A minibinder at the strand edge of HypA

The target was the bacterial hydrogenase maturation factor HypA, which helps deliver nickel to hydrogenases, and the starting design was an 88-residue minibinder.

Target sequence: MHEYSLMQRIVETILKNLEEGADFQGREVKEVILQIGALDIHSPESFRQAFEVLVQETALAHSVLKLNVIPGAIACPRCGYAGPCQEGVDVHDPLPCTECPQCGTIASITGGRGVDAVELVLED

Starting design: GEYEPPLYYEFPFELNGKPPLLVTIEQYETEDGKVLTKILHEFLTKLTEEEREKVLKEAEKRIKEVLKEMKKRRKKRRKRRKKRKKKQ

Computed backbone of the complex, before any changes:
């Protein structure tokens, strides 16, 4: 649900920009390259599947999605740990990103959230 | 094929003392004469949805101007290549 809603907003924004950027009619979007924080994506495969559904019969229908996931990062105010929010634990049962892996204290997120970049590759 | 260096546009909207968006536009011509355009939007600050809409709207105006200028420069370059070929 969250991943589909997020992809829907991204696709709608891209399509709106193509329409207003206006005279790209006659150009083909070949690639959509996204840099997205890992904390907003539980399943990259689900995120890709949402893209494939949402772009049908649009200007993006024949584009290829390239997804670059930015890892989550924290800074612990108690013990001073700064780094990834997950240290080699089971990928199928990840720890909550906000817990410090050294002391268990709720830590501040310093990276891995949001949409950092959108790149479009267009062919005339 | 011929390559033009990237153009950088830092869009001048400052929200809380920082520009919210950097746009990079790169064009190059493949060996078979096709033109590829890469447009990269990097979001440098957190924006509300309303702020994002404003910033993107202004960015698209500037992107359109830049692309028009790039097309003009490519036309000029193709004209010079045709002239050189006929002289040879």
């Amino acid at each position: 649900m969250h991943e589909y809603s997020l992809m829907q907003r991204i696709v709608e924004t891209i399509l709106k920009n193509l329409e207003e950027g206006a005279d790209f009619q006659g150009r083909e979007v070949k690639e959509v390259i996204l840099q997205i924080g890992a904390l907003d994506i539980h399943s990259p495969e689900s995120f890709r599947q949402a893209f494939e559904v949402l772009v049908q019969e649009t200007a993006l229908a024949h584009s290829v999605l390239k997804l670059n996931v930015i890892p989550g990062a924290i800074a612990c105010p108690r013990c001073g740990y700064a780094g990834p929010c997950q240290e080699g634990v089971d990928v199928h049962d990840p720890l909550p990103c906000t817990e410090c892996p050294q002391c268990g204290t709720i830590a501040s997120i310093t990276g891995g959230r949001g949409v950092d970049a959108v790149e479009l590759v267009l062919e005339d | 094929g011929e390559y033009e260096p990237p153009l950088y546009y830092e869009f001048p909207f400052e929200l809380n003392g920082k520009p919210p968006l950097l746009v990079t536009i790169e064009q190059y011509e493949t060996e078979d004469g096709k033109v590829l355009t890469k447009i990269l939007h990097e979001f440098l600050t957190k924006l509300t949805e309303e702020e994002r809409e404003k910033v993107l709207k202004e960015a698209e105006k500037r992107i359109k101007e830049v692309l028009k200028e790039m097309k003009k420069r490519r036309k000029k370059r193709r004209k010079r290549r045709k002239k050189r070929k006929k002289k040879q």

All structures and effects on binding were computed, not measured, and may be mistaken.

The starting design laid its third strand alongside a strand of the target. Binder residues Val35, Thr37, Ile39, His41 and Phe43 made backbone hydrogen bonds with target residues Asp124, Leu122, Leu120, Val118 and Asp116, respectively. The binder's Leu36, Lys38 and Leu40 rested in turn against the target's Glu123, Val121 and Glu119, and its Lys34 formed a salt bridge with Glu123. The binder's first helix supplied a second surface, running along the target from Lys16 to Phe24. Every edit was made in the binder, on the best design so far.

Design 1. The edits were p.Thr37Leu and p.Lys64Asn. Thr37, in the third strand, had paired through its backbone with target Leu122, and Lys64, in the helix, had lain against target Gly21. Relative to the starting design, the pair seemed in prediction to disfavor complex formation strongly. No reliable binding arrangement emerged. Losing a strand-favoring threonine or putting asparagine in a helix could each have been costly, but the effects were not separated.

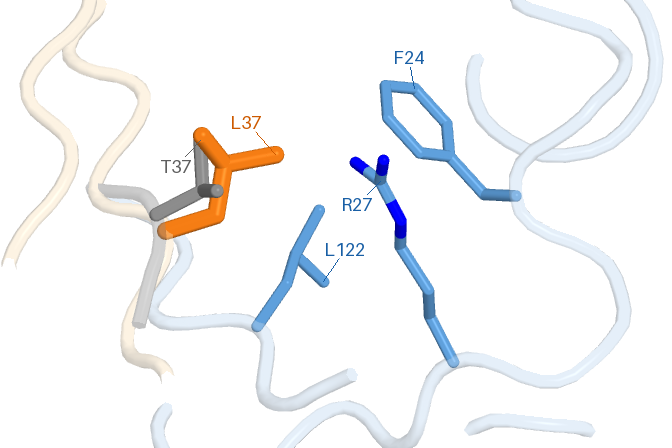
Edit p.Thr37Leu overlaid on the earlier pose, with the old side chain gray, the new one orange, and target Phe24, Arg27 and Leu122 blue. Each close-up shows one of several predicted models, with close polar atoms joined by dashes; some don't hold up in repeat predictions, and the text doesn't count them.

Design 2. The edit p.Phe43Leu changed one end of the paired strand, where the backbone had bonded to target Asp116. Once it was made, the predicted interaction was severely undermined, and the binder could not be placed with confidence. Leucine offers the same backbone groups, so the aromatic ring probably mattered, perhaps by supporting this end of the strand.

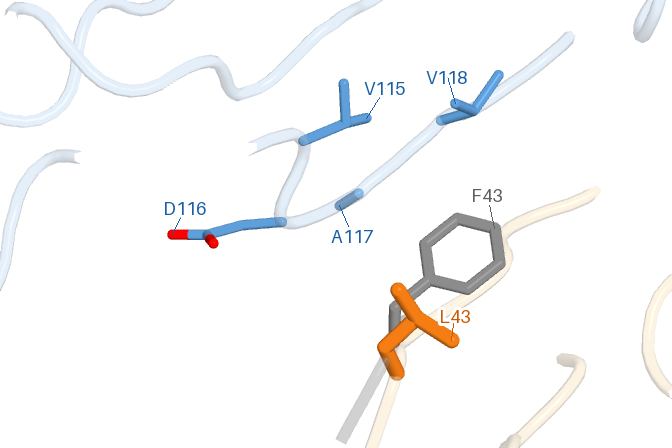
Edit p.Phe43Leu overlaid on the earlier pose, beside target Val115 to Val118.

Design 3. Two helix residues changed through p.Leu56Gln and p.Leu67Tyr. Leu56 had grazed target Thr13 and Asn17, while Leu67 had leaned on target Phe24. In the computational screen, the pair was predicted to weaken binding greatly. No dependable complex was obtained. Both edits put polar groups in place of hydrocarbon, and either may have disturbed the seating of the helix.

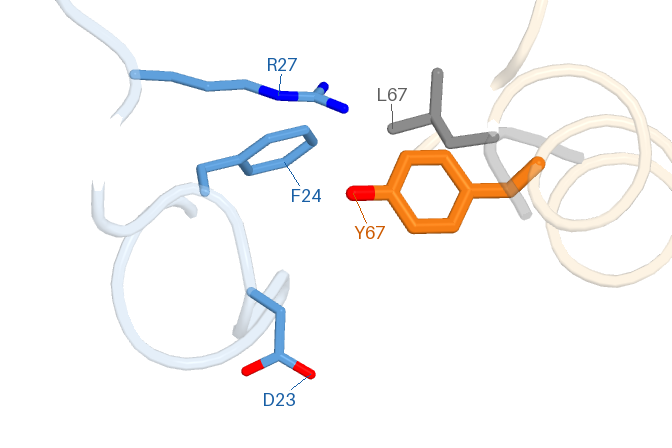
Edit p.Leu67Tyr overlaid on the earlier pose, near target Asp23, Phe24 and Arg27.

Design 4. The strand edit p.Glu42Phe accompanied the helix edit p.Lys64Thr. Glu42 had only skimmed target Asp116 and Ala117, and Lys64 had met target Gly21. Under these edits, predicted affinity went down sharply, and the binder's position became uncertain. As in design 1, a shorter residue less suited to a helix had replaced Lys64, but again the accompanying edit could have been responsible.

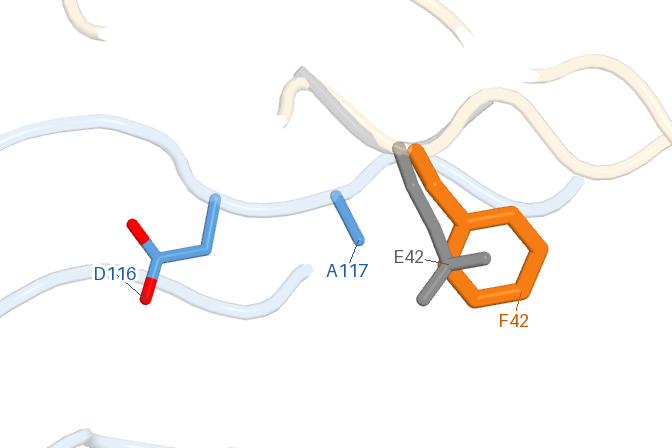
Edit p.Glu42Phe overlaid on the earlier pose, beside target Asp116 and Ala117.

Design 5. The edit p.Leu67Val shortened the helix side chain that had rested on target Phe24. Its computed annotation was strongly affinity-reducing, and no well-defined pose remained. Hydrophobic character alone was apparently insufficient here: valine has less reach than leucine, and its branching next to the backbone suits a helix less well.

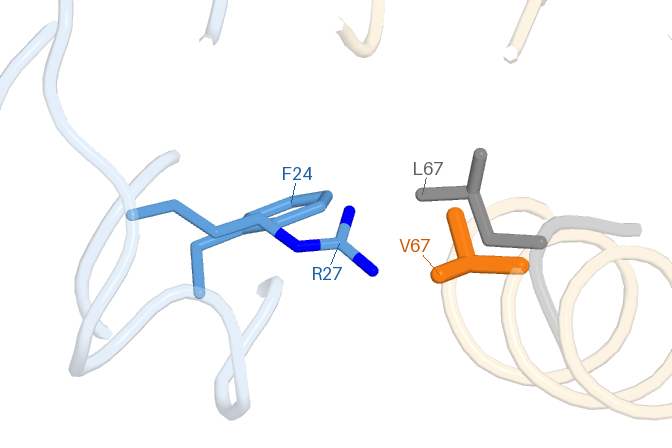
Edit p.Leu67Val overlaid on the earlier pose, near target Phe24 and Arg27.

Design 6. The edit p.Phe43Arg placed a positive charge at the strand position paired with target Asp116. Carrying it, the modelled complex appeared far less stable than the starting design and had no trustworthy geometry. Any attraction to the aspartate seemingly could not make up for the ring, in keeping with design 2.

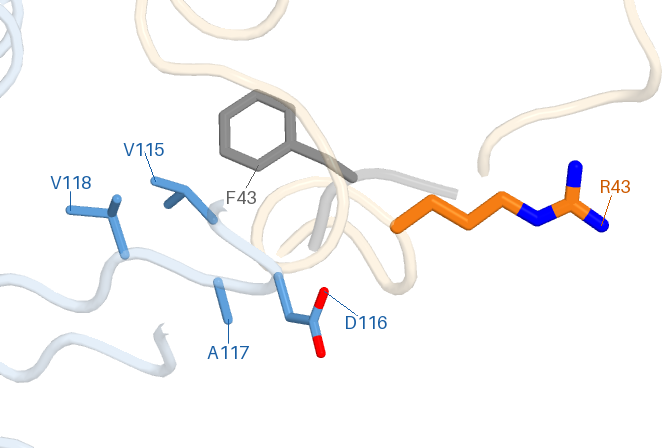
Edit p.Phe43Arg overlaid on the earlier pose, beside target Val115 to Val118.

Design 7. The edit p.Glu60Arg reversed the charge of a helix residue that had lain against target Asn17. Relative to the starting design, it seemed to favor complex formation in the model. Arg60 hydrogen-bonded to target Asn17, formed a salt bridge with Glu20, and also lay against Lys16 and Gly21. Its long, positive side chain probably suited this polar, acidic site well enough to outweigh the nearby like charge of Lys16. This became the best design so far.

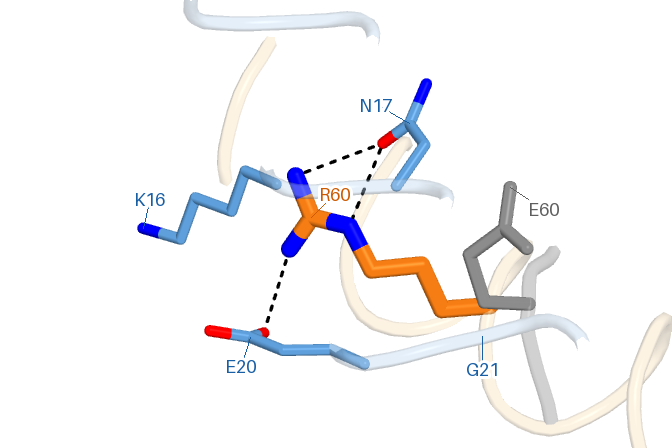
Edit p.Glu60Arg with target Lys16, Asn17, Glu20 and Gly21.

Design 8. The edit p.Leu67Val was made with Arg60 present, a setting in which Leu67 had contacted target Ala22. Once it was made, the computed interaction was badly undermined, with no reliable placement of the binder. The apparent need for leucine's reach or helix preference thus persisted despite the arginine's added contacts.

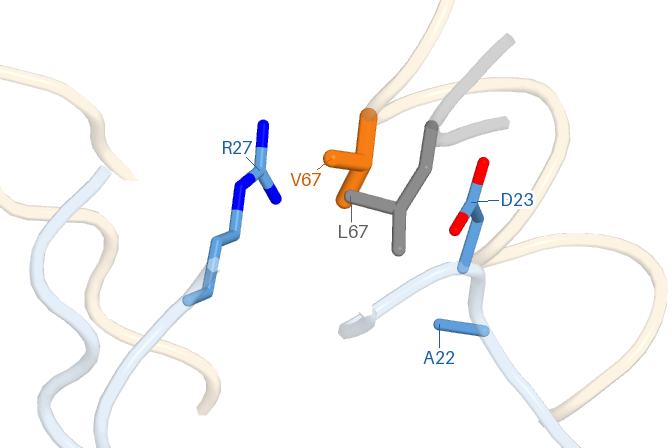
Edit p.Leu67Val with target Ala22, Asp23 and Arg27.

Design 9. The edits were p.Val35Asp and p.Leu56Phe. In the strand, Val35 had both touched target Asp124 and bonded to its backbone; in the helix, Leu56 had brushed target Thr13 and Asn17. The screen predicted that the pair would weaken binding greatly, and it yielded no convincing pose. Aspartate favors strands poorly and may have repelled Asp124, although crowding by the phenylalanine was also possible.

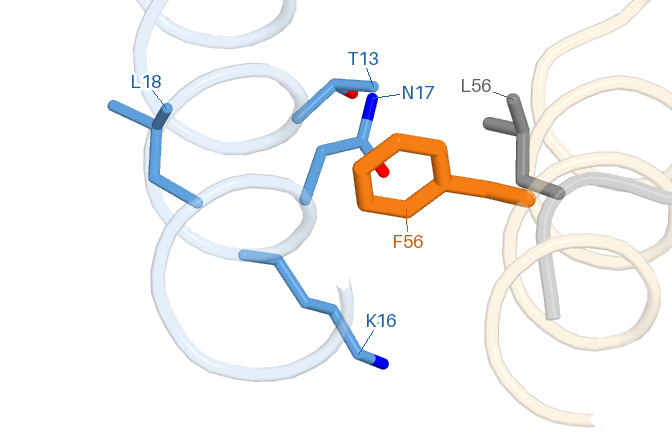
Edit p.Leu56Phe overlaid on the earlier pose, near target Thr13, Lys16, Asn17 and Leu18.

Design 10. The edit p.Leu36Ile came with p.Glu49Pro. Leu36, in the strand, had rested on target Glu123, whereas Glu49, early in the helix, had no lasting target contact. Under these edits, predicted affinity went up. Ile36 still met Glu123 and Pro49 made no steady contact, so the contacts did not explain the gain. Isoleucine favors strands and proline can suit the start of a helix, so either may have steadied the binder. Both were carried forward.

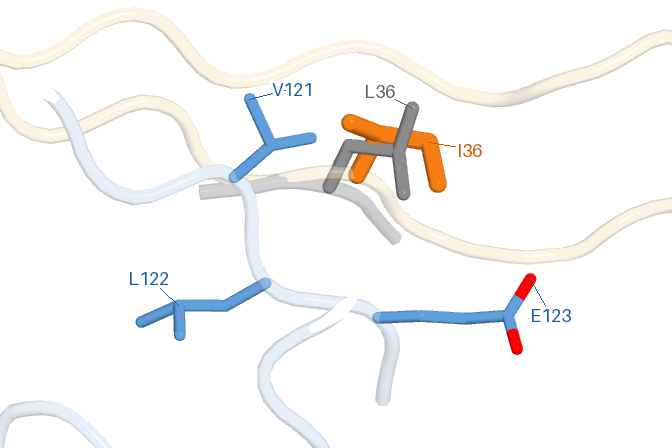
Edit p.Leu36Ile with target Val121, Leu122 and Glu123.

Design 11. The edits were p.Ile39Leu in the strand and p.Arg60Gln in the helix. Ile39 had paired with target Leu120, and Arg60 had engaged target Asn17 and Glu20. The predicted annotation for the pair was strongly affinity-reducing. Leu39 kept the backbone bond and touched target Phe24, while Gln60 bonded to the backbone of Asn17 but made no salt bridge. Loss of that charge pairing was a plausible cause, though the strand edit could have contributed.

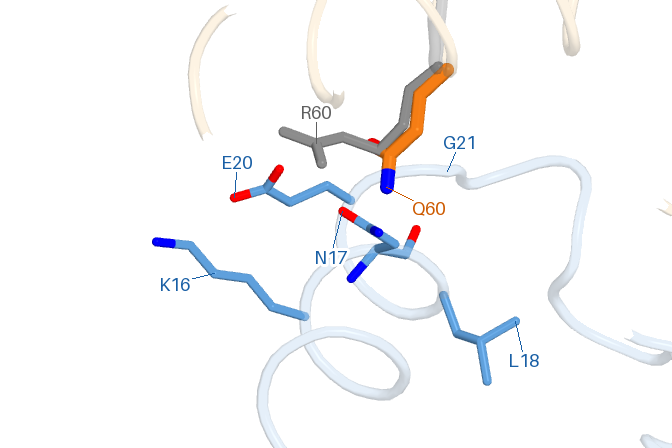
Edit p.Arg60Gln with target Lys16, Asn17, Leu18, Glu20 and Gly21.

Design 12. The edit p.Lys38Leu removed the charge from a strand residue lying against target Val121. Carrying it, the modelled complex appeared much less stable than the best design so far, and its arrangement was uncertain. Although leucine would seem a natural partner for valine, target Glu31 and Glu119 were also nearby, and lysine may have complemented their negative charge.

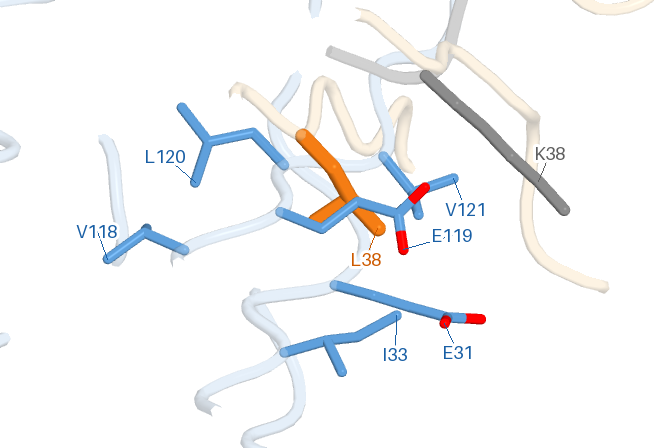
Edit p.Lys38Leu overlaid on the earlier pose, near target Glu31, Ile33, Glu119 and Val121.

Design 13. The edit p.Gln27Glu lay in the binder's second strand, where glutamine had made glancing contact with the target's Arg27. Relative to the best design so far, it seemed in prediction to disfavor complex formation strongly. The glutamate held no persistent target contact, so the opposite charges produced no salt bridge. So small a change in contacts did not explain the large loss.

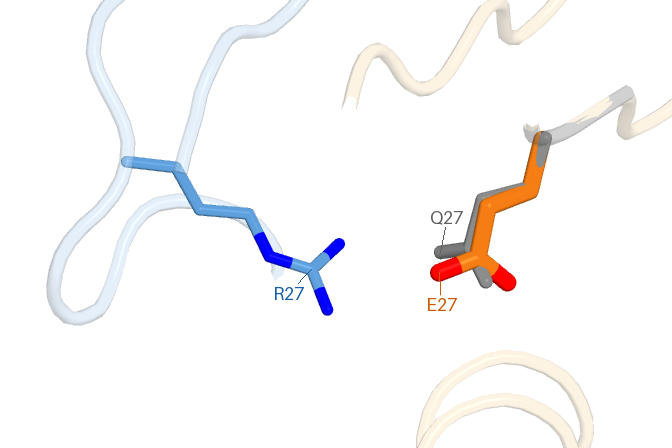
Binder edit p.Gln27Glu with the target's Arg27.

Design 14. The edits were p.Phe43Tyr and p.Glu53Asp. Phe43 had bonded to and rested against target Asp116, and Glu53, in the helix, had formed a salt bridge with target Lys16. Once both were made, the predicted interaction was roughly preserved. Tyr43 kept the contacts with Asp116, consistent with a need for an aromatic ring. The shorter Asp53 lost the salt bridge, while binder Leu67 gained contact with target Ala22. The bridge may have been dispensable, or its loss offset. Neither edit was retained.

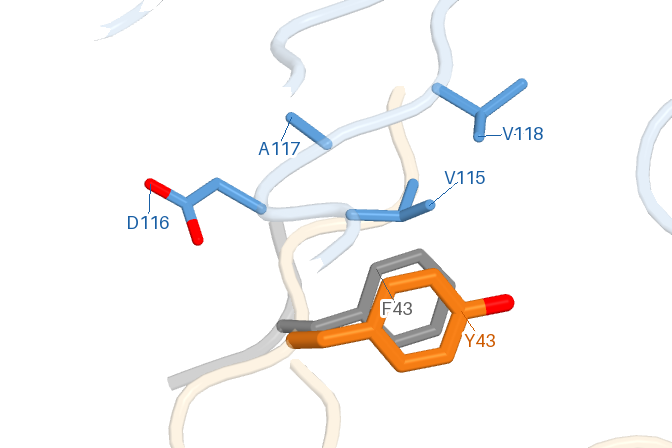
Edit p.Phe43Tyr with target Val115 to Val118.

Design 15. The edit p.Ile63Glu introduced a charge at a helix position with no sustained target contact. In the screen, it was predicted to weaken binding greatly, and no credible pose was found. Isoleucine may have helped hold the helix against the binder's own strands, a nonpolar role that glutamate would fill poorly.

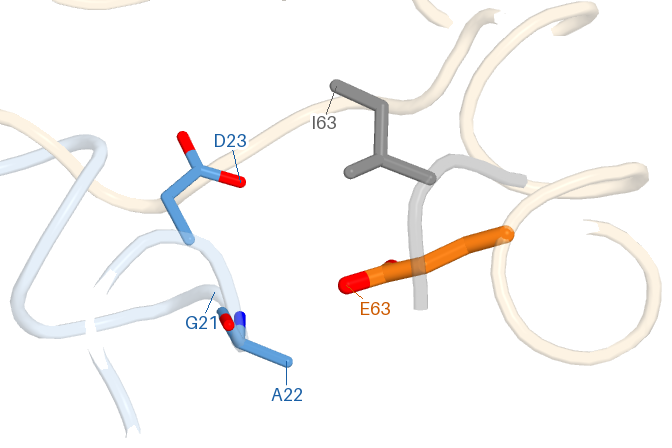
Edit p.Ile63Glu overlaid on the earlier pose, near target Gly21, Ala22 and Asp23.

Design 16. The edits were p.Pro20Val in the second strand and p.Arg52Leu in the helix. Neither old residue had touched the target consistently. Under the pair, computed affinity went up. Val20 remained out of steady contact and Leu52 just reached target Thr13, which explained little. Valine may have regularized the strand, or leucine may have suited the margin of the interface better than a charged residue. Both were kept in the best design so far.

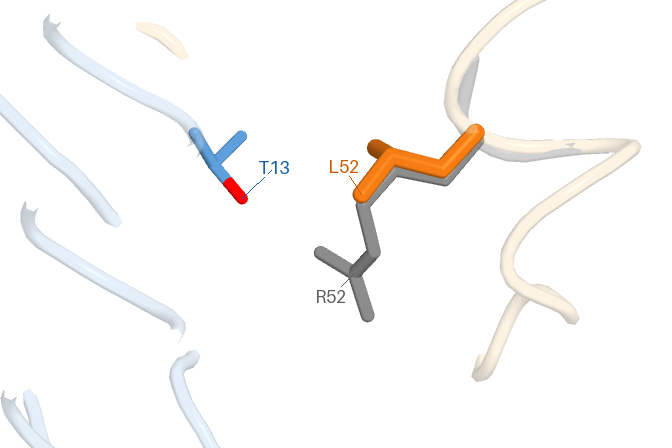
Edit p.Arg52Leu with target Thr13.

Design 17. The edit p.Thr37Ile was combined with p.Arg60Ala. Thr37 had paired with target Leu122, and Arg60 had spanned target Asn17, Glu20 and Gly21. The computed annotation was strongly affinity-reducing. Ile37 kept its backbone bond and added contacts with target Arg27 and Asp124, but Ala60 scarcely reached the arginine's former partners. As in design 11, the result suggested a need for Arg60, without isolating it.

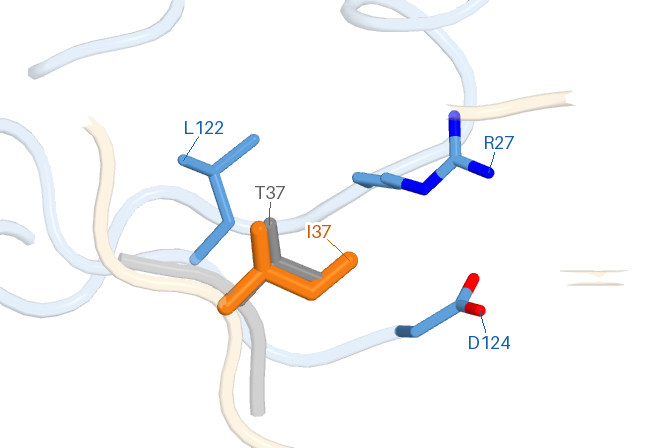
Edit p.Thr37Ile with target Arg27, Leu122 and Asp124.

Design 18. The edit p.Leu40Arg changed a strand residue that had leaned on target Glu119. Carrying it, the modelled complex appeared about as stable as the best design so far. Arg40 kept that contact, added a salt bridge to Glu119 and hydrogen-bonded to target Gln35, while binder Ile39 gained contact with target Leu122. The new polar bonds may only have repaid the cost of displacing water and ordering a flexible side chain. The edit was not retained.

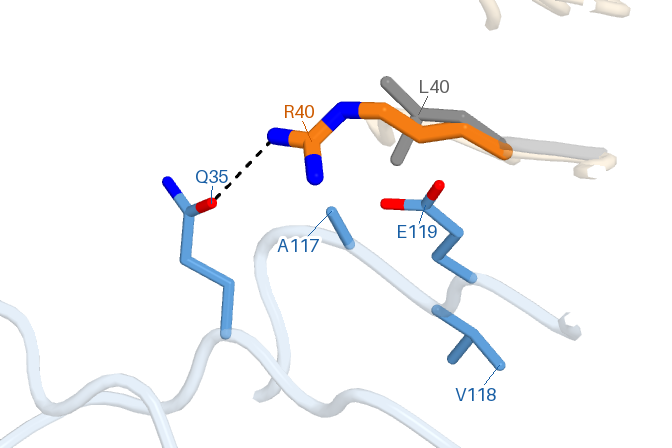
Edit p.Leu40Arg with target Gln35, Ala117, Val118 and Glu119.

Design 19. The edits p.Ile39Val and p.Phe43Val trimmed two strand side chains. Ile39 had touched target Phe24 and paired with Leu120, and Phe43 had paired with target Asp116. Relative to the best design so far, the edits seemed in the model to disfavor complex formation strongly. Both backbone bonds survived, but the Phe24 contact disappeared and the binder shifted. Backbone pairing was apparently insufficient without the bulk of one or both side chains.

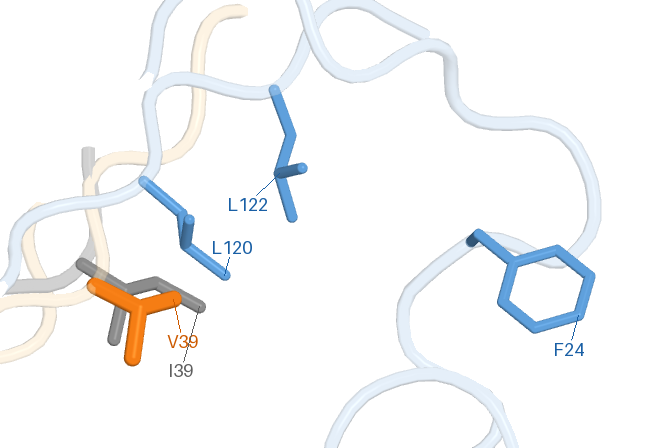
Edit p.Ile39Val with target Phe24, Leu120 and Leu122.

The best design overall was design 16, carrying p.Pro20Val, p.Leu36Ile, p.Glu49Pro, p.Arg52Leu and p.Glu60Arg. It ranked far above the starting design in predicted binding, and its interface was modelled with confidence.

Final sequence: GEYEPPLYYEFPFELNGKPVLLVTIEQYETEDGKVITKILHEFLTKLTPEELEKVLKEARKRIKEVLKEMKKRRKKRRKRRKKRKKKQ

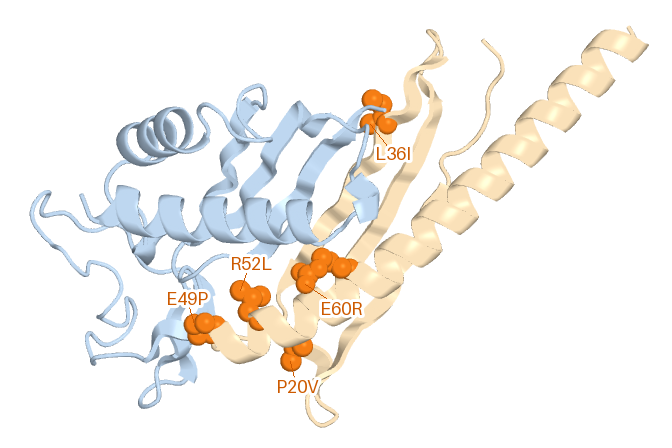
The whole final complex, with the target pale blue, the binder pale orange, and side chains differing from the start as orange spheres.

The predictions favored a binder that paired a strand with the target from Asp116 to Asp124 and set a helix beside it. On the binder's strand, they favored an aromatic residue at position 43 and lysine at 38, with isoleucine retained at 39 against target Phe24. Position 40 accepted either leucine or arginine. On the helix, they favored leucine at 67, isoleucine at 63 and, most clearly, arginine at 60 to engage target Asn17 and Glu20. Binder Ile36 with Pro49, and Val20 with Leu52, were supported only as pairs.

The predictions argued against removing the ring at binder position 43, shortening Leu67 to valine, replacing Lys38 with leucine, or placing glutamate at 27 or 63. Changes to binder Val35, Thr37, Ile39, Leu56 and Lys64 appeared only in unfavorable pairs, so the case for preserving each was less certain. Added contacts did not always improve predicted binding, and residues that hardly met the target could still matter greatly.